The target is an acyl carrier protein from Paenibacillus.

Target sequence: MLLMDVKKELGEVLSNGLASTQIQEELHDDTSLLRDIGLDSVQLIELVVAIEQRFGVAVFDDDLSPDLFDKYDRLCNYILNKVNAR

Starting nanobody, numbered sequentially along the chain: EVQLLESGGGLVQPGGSLRLSCAASGRTISSLIMAWFRQAPGKERELVSEIFIAGLTSYADSVKGRFTISRDNSKNTLYLQMNSLKPEDTAVYYCNANLPPRVGGLDYWGQGTLVTVSS

All structures and binding outcomes here come from computation, and none has been measured.

## Trial 1: Position 102

R102N, in the binder's CDR3, increases predicted affinity. Arg102 lies against target Ile23, Glu26 and Ile37 and hydrogen bonds to the Ile37 backbone. Asn keeps only that bond, while binder Phe52, Pro100 and Pro101 find new contacts with target Pro66, Gly38 and Asp36, respectively. The shorter side chain may let the loops settle more closely. This variant becomes the parent sequence.

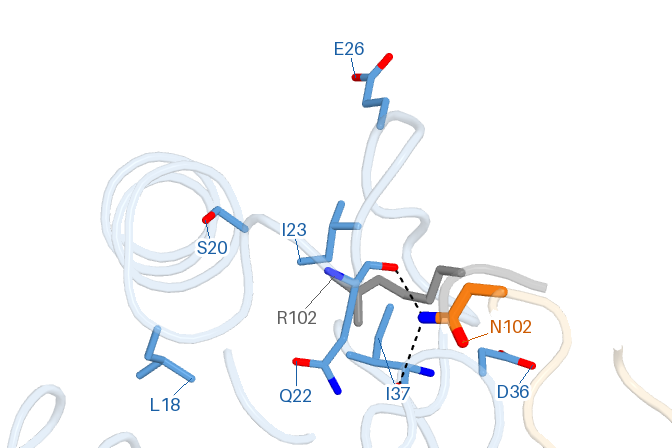
R102N near target Ile23, Glu26 and Ile37, with the old side chain in gray, the new one in orange and target residues in blue. These views use one predicted model apiece and draw its polar contacts as dashes; the discussion ignores those that don't recur across predictions.

## Trial 2: Position 33

With I33P in CDR1, the binder is predicted to bind much worse. Ile33 rests against target Arg35, whereas the proline variant has no reliable docked position. Proline removes a backbone NH and restricts the chain, so it may distort the binder as well as weaken that contact.

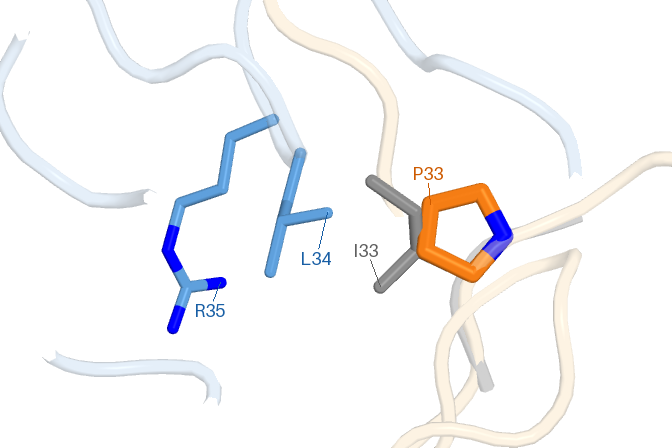
I33P overlaid on the parent pose, beside target Leu34 and Arg35.

## Trial 3: Positions 50 and 100

E50W with P100L is strongly disfavored by the calculation. In the parent, CDR2's Glu50 forms a salt bridge with target Arg35, and CDR3's Pro100 touches target Ile37 and Gly38. The variant cannot be placed with confidence. Trp removes the charge pairing and Leu loosens the loop, and either could be responsible.

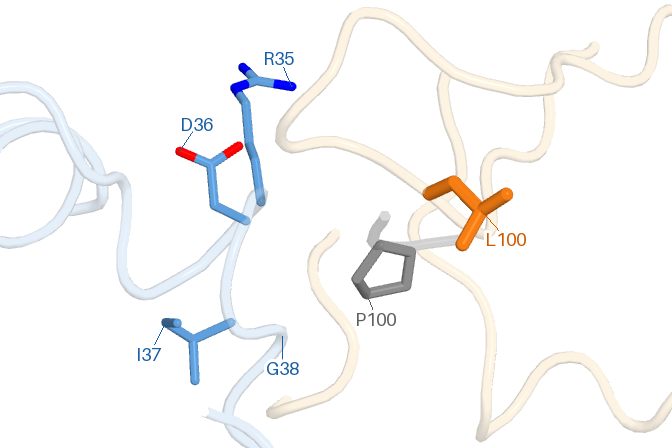
P100L overlaid on the parent pose, near target Ile37 and Gly38.

## Trial 4: Position 101

Predicted affinity falls sharply with P101W. Binder Pro101 sits against target Asp36, but the variant docks differently, with Trp101 contacting target Gly17, Glu46 and Leu47 and making a backbone hydrogen bond to Gly17. The large ring apparently suits another patch, without making up for the original arrangement.

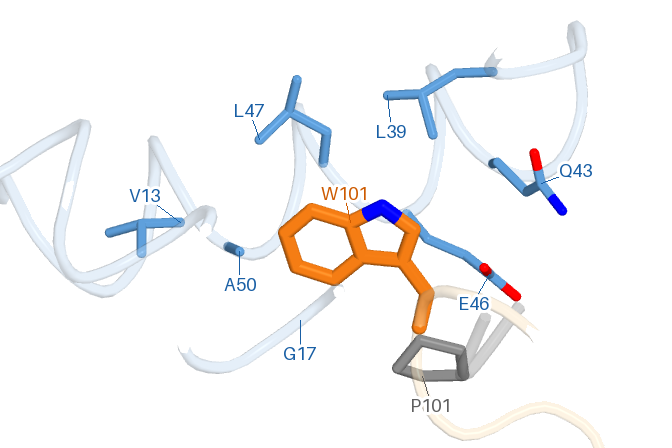
P101W near target Gly17, Glu46 and Leu47, with the old binder overlaid on the new pose.

## Trial 5: Position 53

I53V, in CDR2, decreases predicted affinity. Ile53 lies along the target loop at Gly38, Leu39 and Asp40. Val keeps the branched shape but is a carbon shorter and no longer reaches Gly38, which probably accounts for the loss.

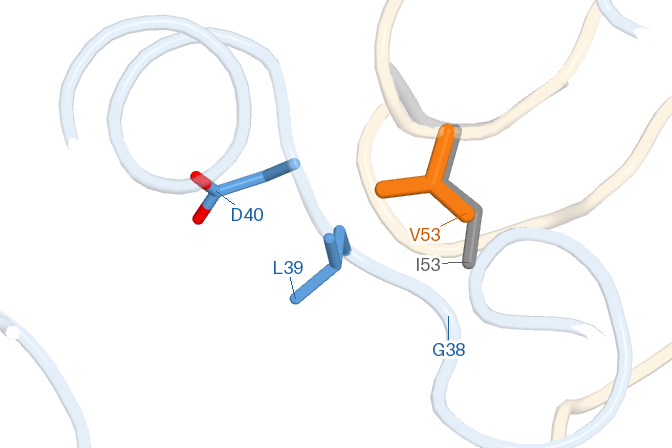
I53V beside target Gly38, Leu39 and Asp40.

## Trial 6: Positions 52 and 53

The combination of F52Y and I53L is predicted to bind worse. Phe52 contacts target Leu34, Arg35 and Pro66, while Tyr adds a hydrogen bond to Arg35 but loses Pro66. Leu53 misses target Leu39. Binder Leu56 also leaves target Leu44 and Phe69, and binder Ile33 leaves Arg35. The new bond seems a poor exchange for so much nonpolar contact.

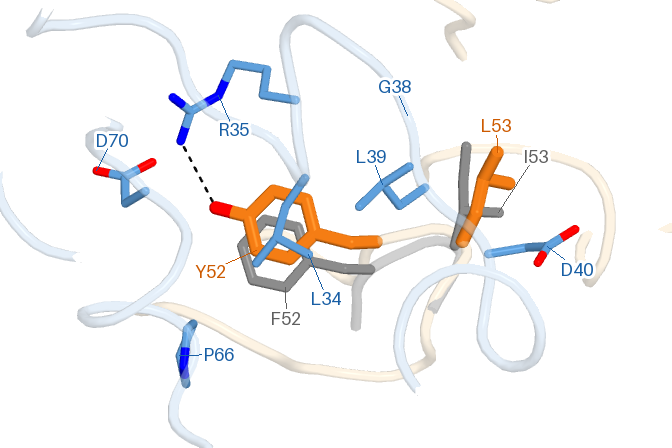
F52Y and I53L with target Leu34, Arg35, Leu39 and Pro66.

## Trial 7: Positions 53 and 54

Pairing I53L with A54Y greatly decreases predicted affinity, and no dependable pose emerges. The parent's Ala54 makes a backbone hydrogen bond with target Leu39 and tucks against Asp40 and Leu44. Such a close approach probably leaves little room for Tyr, though replacing Ile53 may contribute too.

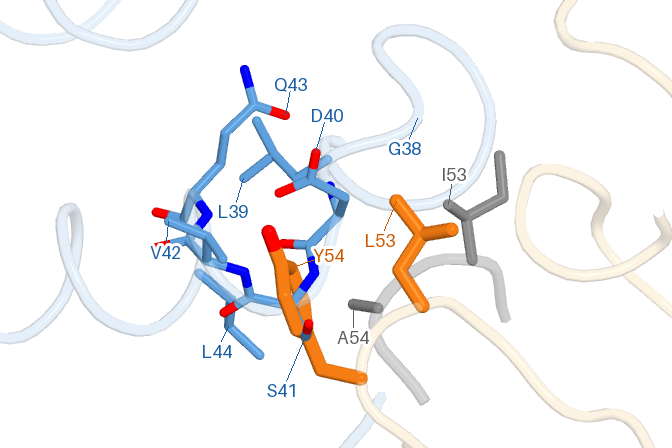
I53L and A54Y overlaid on the parent pose, near target Leu39, Asp40 and Leu44.

## Trial 8: Position 54

A54G is also heavily disfavored by the calculation, leaving the binding position uncertain. Gly could still form the backbone bond to target Leu39, but it lacks the methyl group that Ala offers to Asp40 and Leu44 and makes CDR2 more flexible. This spot appears to need a small side chain to fill it.

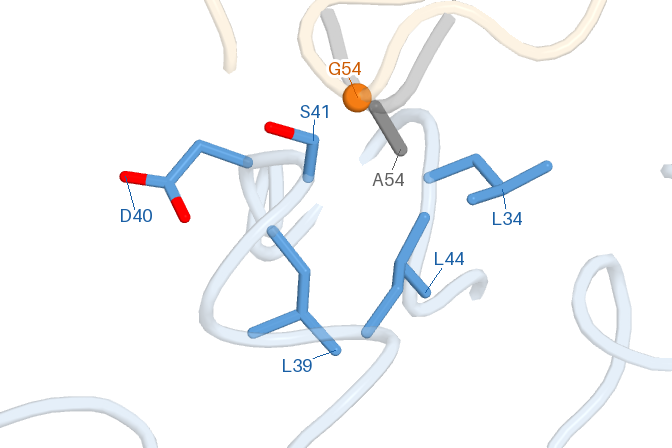
A54G beside target Leu39, Asp40 and Leu44.

## Trial 9: Positions 52 and 100

F52E together with P100E is predicted to bind far worse, with no well-defined complex. Binder Phe52 loses the ring that meets target Leu34, Arg35 and Pro66, and binder Pro100 is replaced beside target Ile37 and Gly38. Both mutations put charge at largely nonpolar contacts, near a loop already carrying Asp36 and Asp40, so either may be costly.

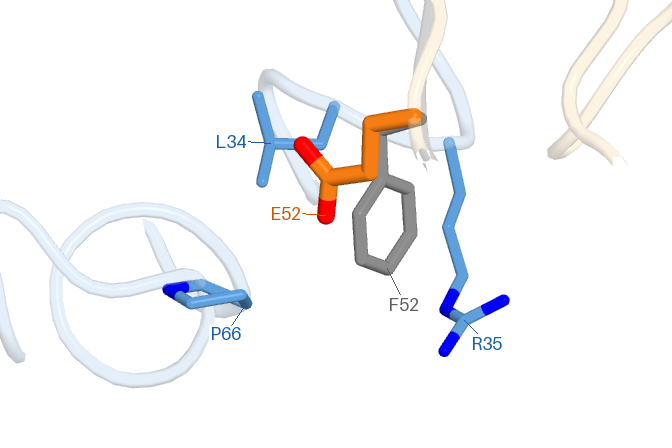
F52E overlaid on the parent pose, by target Leu34, Arg35 and Pro66.

## Trial 10: Positions 50 and 57

Predicted affinity drops steeply with E50D and T57S, both in CDR2. Neither changes the chemistry much, yet the variant has no convincing pose. Thr57 only grazes target Pro66, whereas Glu50 pairs with target Arg35. A shorter Asp failing to reach Arg35 is the likelier explanation, although the mutations are not tested separately.

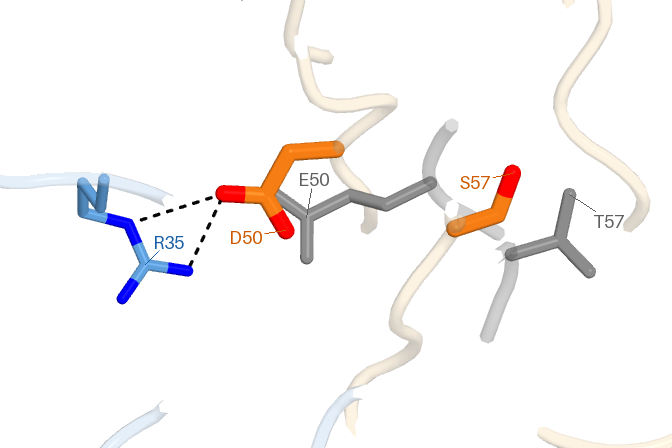
E50D and T57S, with target Arg35.

## Trial 11: Positions 98 and 103

N98E with V103R is favored by the calculation. Neither of the original CDR3 residues makes a lasting target contact. Glu98 now forms a salt bridge with target Arg35, and Arg103 hydrogen bonds to the backbone of target Ile37 and Gly38. Long polar side chains seem to put idle positions to use, though their separate contributions are unknown. Both join the parent sequence.

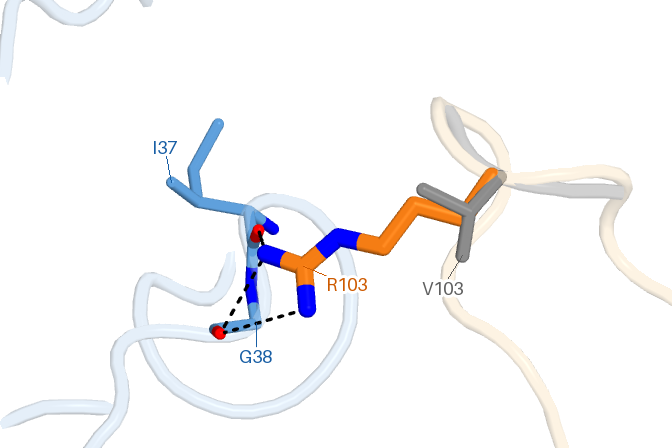
V103R near target Ile37 and Gly38.

## Trial 12: Position 101

P101R decreases predicted affinity. In place of proline's contact with target Asp36, Arg101 makes a salt bridge with target Glu26 and a backbone hydrogen bond with Arg35. However, binder Arg103 loses its bonds to target Ile37 and Gly38, and binder Ile53 loses Gly38. In this loop, accommodating Arg seems to cost more than it gains.

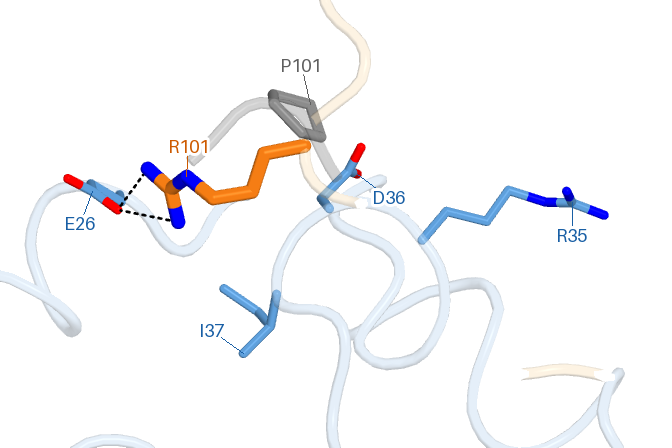
P101R with target Glu26, Arg35 and Asp36.

## Trial 13: Positions 99 and 101

When L99G accompanies P101R, the binder is predicted to bind better than the parent. Arg101 now forms its salt bridge with target Asp36 and keeps the backbone bond to Arg35, despite lying near that residue's positive charge. Binder Asn102 gains a backbone bond with Asp36, and binder Pro100 contacts target Ile37. The interactions made by binder Glu98 and Arg103 disappear.

Position 99 has no steady target contact as Leu or Gly, yet it is the only difference from the previous trial. Gly probably allows a CDR3 shape that positions Arg101 better. Both mutations are carried forward.

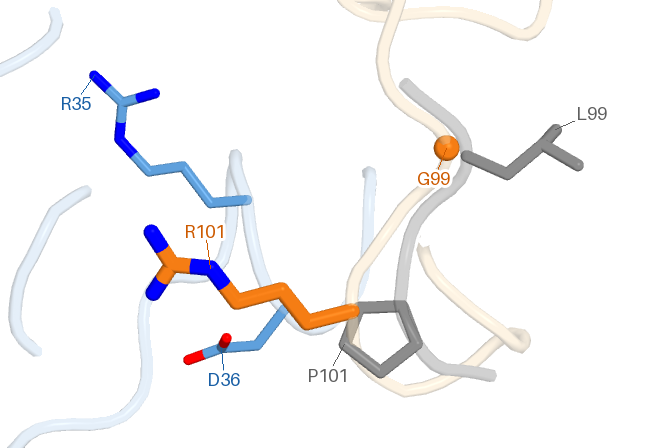
L99G and P101R, with target Arg35 and Asp36.

## Trial 14: Position 101

The calculation disfavors R101Y. Tyr101 keeps the backbone bond to target Arg35 and still touches Asp36, but it cannot form the salt bridge. A new contact between binder Asn102 and target Glu25 does not compensate. In this loop, pairing with Asp36 appears to outweigh any repulsion from Arg35.

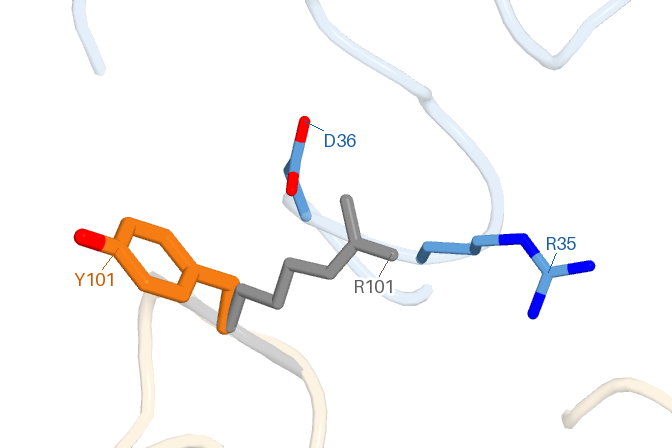
R101Y beside target Arg35 and Asp36.

## Trial 15: Positions 53 and 102

I53H plus N102R causes a large decrease in predicted affinity. His53 hydrogen bonds to the target's Gly38 backbone but loses Leu39. Where Asn102 hydrogen bonds to target Glu26, Arg makes a salt bridge and also reaches Ser20, Ile23 and Ile37. Meanwhile, binder Pro100 loses target Ile37. These contacts do not readily explain so large a drop, although Asn also outperforms Arg in the first trial.

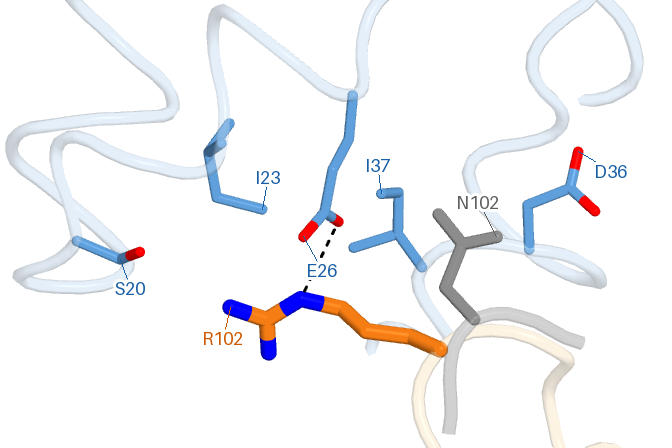
N102R among target Ser20, Ile23, Glu26, Asp36 and Ile37.

## Trial 16: Positions 52 and 54

A variant carrying F52Y and A54Y is predicted to bind much worse and finds no trustworthy pose. Tyr52 adds a hydroxyl where Phe meets target Leu34, Arg35 and Pro66, and Tyr54 brings a ring to Ala's tight spot beside target Asp40 and Leu44. Crowding is plausible, though neither tyrosine is tried alone.

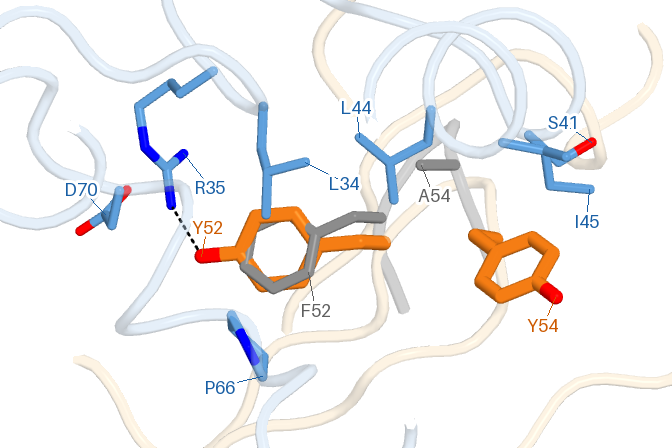
F52Y and A54Y near target Leu34, Arg35, Leu44 and Pro66.

## Trial 17: Positions 53 and 56

I53L with L56V is strongly disfavored by the calculation. CDR2's Leu56 covers a hydrophobic patch formed by target Leu34, Leu44, Pro66 and Phe69, and the shorter Val reaches only Leu34 and Pro66. Leu53 again misses target Leu39, and binder Phe52 loses Pro66. Thinner coverage of this nonpolar surface is the probable cause.

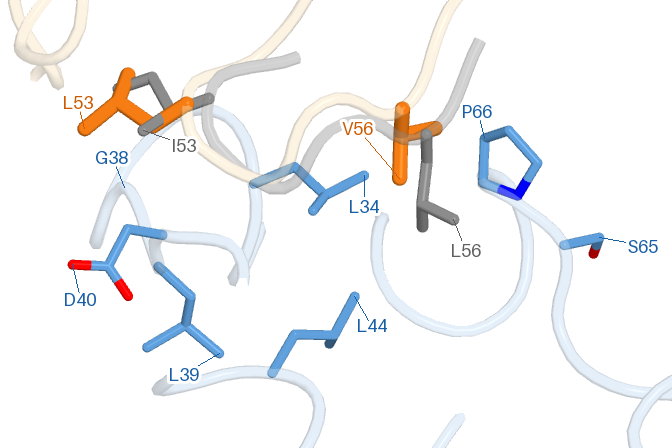
I53L and L56V with target Leu34, Leu39, Leu44 and Pro66.

## Trial 18: Positions 52 and 56

Combining F52S and L56F lowers predicted affinity sharply, and the complex cannot be modelled with confidence. The parent's Phe52 and Leu56 both contact target Leu34 and Pro66. Ser probably leaves a gap, while a rigid ring at 56 may fit the patch less well than Leu.

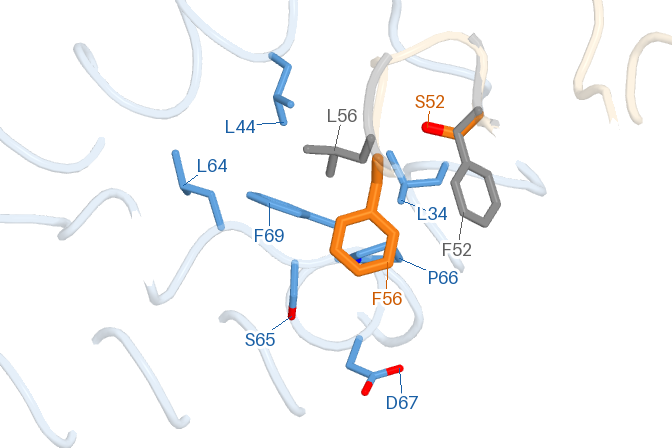
F52S and L56F overlaid on the parent pose, near target Leu34, Leu44, Pro66 and Phe69.

## Trial 19: Positions 56 and 102

L56Y with N102T is predicted to bind far worse. Tyr56 trades target Phe69 for Ser65, and binder Phe52 loses Pro66. Thr102 keeps the backbone bond to target Asp36 but loses Asn's hydrogen bond to Glu26. Binder Arg101 shifts its backbone bond from Arg35 to Asp36, and binder Glu98 pairs with Arg35 again. Both loops are disturbed, so neither mutation can be singled out.

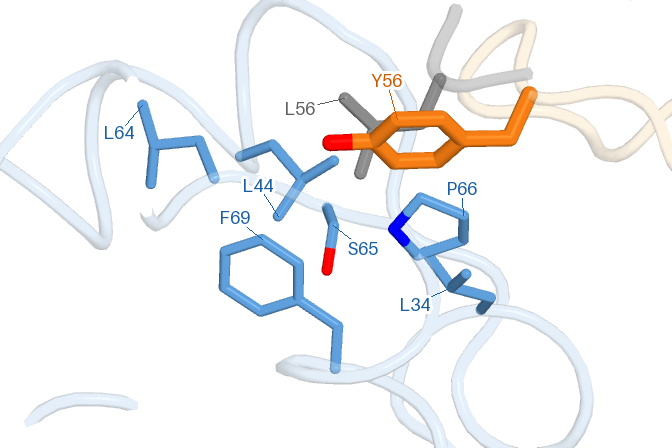
L56Y near target Leu34, Leu44, Ser65, Pro66 and Phe69.

## What the predictions favor

The best design comes from trial 13 and carries N98E, L99G, P101R, N102R's reverse (R102N) and V103R. It is predicted to bind much better than the starting nanobody, with a confidently modelled interface.

Final sequence: EVQLLESGGGLVQPGGSLRLSCAASGRTISSLIMAWFRQAPGKERELVSEIFIAGLTSYADSVKGRFTISRDNSKNTLYLQMNSLKPEDTAVYYCNAEGPRNRGGLDYWGQGTLVTVSS

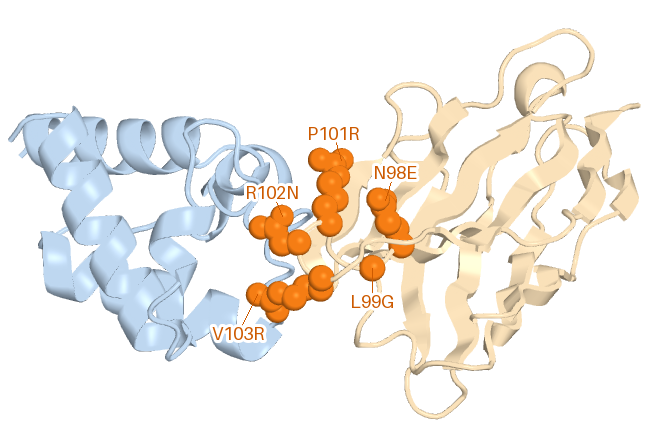
The final complex, with the target in pale blue, the binder in pale orange and mutated side chains as orange spheres.

The predictions favor a closely fitted, mostly nonpolar CDR2. Binder Phe52 and Leu56 cover the patch around target Leu34 and Pro66, Ile53 spans target Gly38 to Asp40, and the small Ala54 lies close enough for a backbone bond to Leu39. Target Arg35 is best met by a long acidic side chain, Glu50, with binder Ile33 and Phe52 alongside.

In CDR3, the calculation favors Pro100 against target Ile37 and Gly38, a positive Arg101 paired with Asp36, and a compact, polar Asn102 bonding to Glu26 and the Asp36 backbone. Arg101 helps only when Gly99 accompanies it. Glu98 and Arg103 remain, but make no steady contacts in the final model.

The changes to avoid are proline at 33, aromatic rings at 101, and shrinking 53 or 54. Every variant altering 50, 52 or 56, or enlarging 54, is also disfavored, though always alongside another mutation. New hydrogen bonds and salt bridges seem to help only when the nonpolar fit around them is preserved.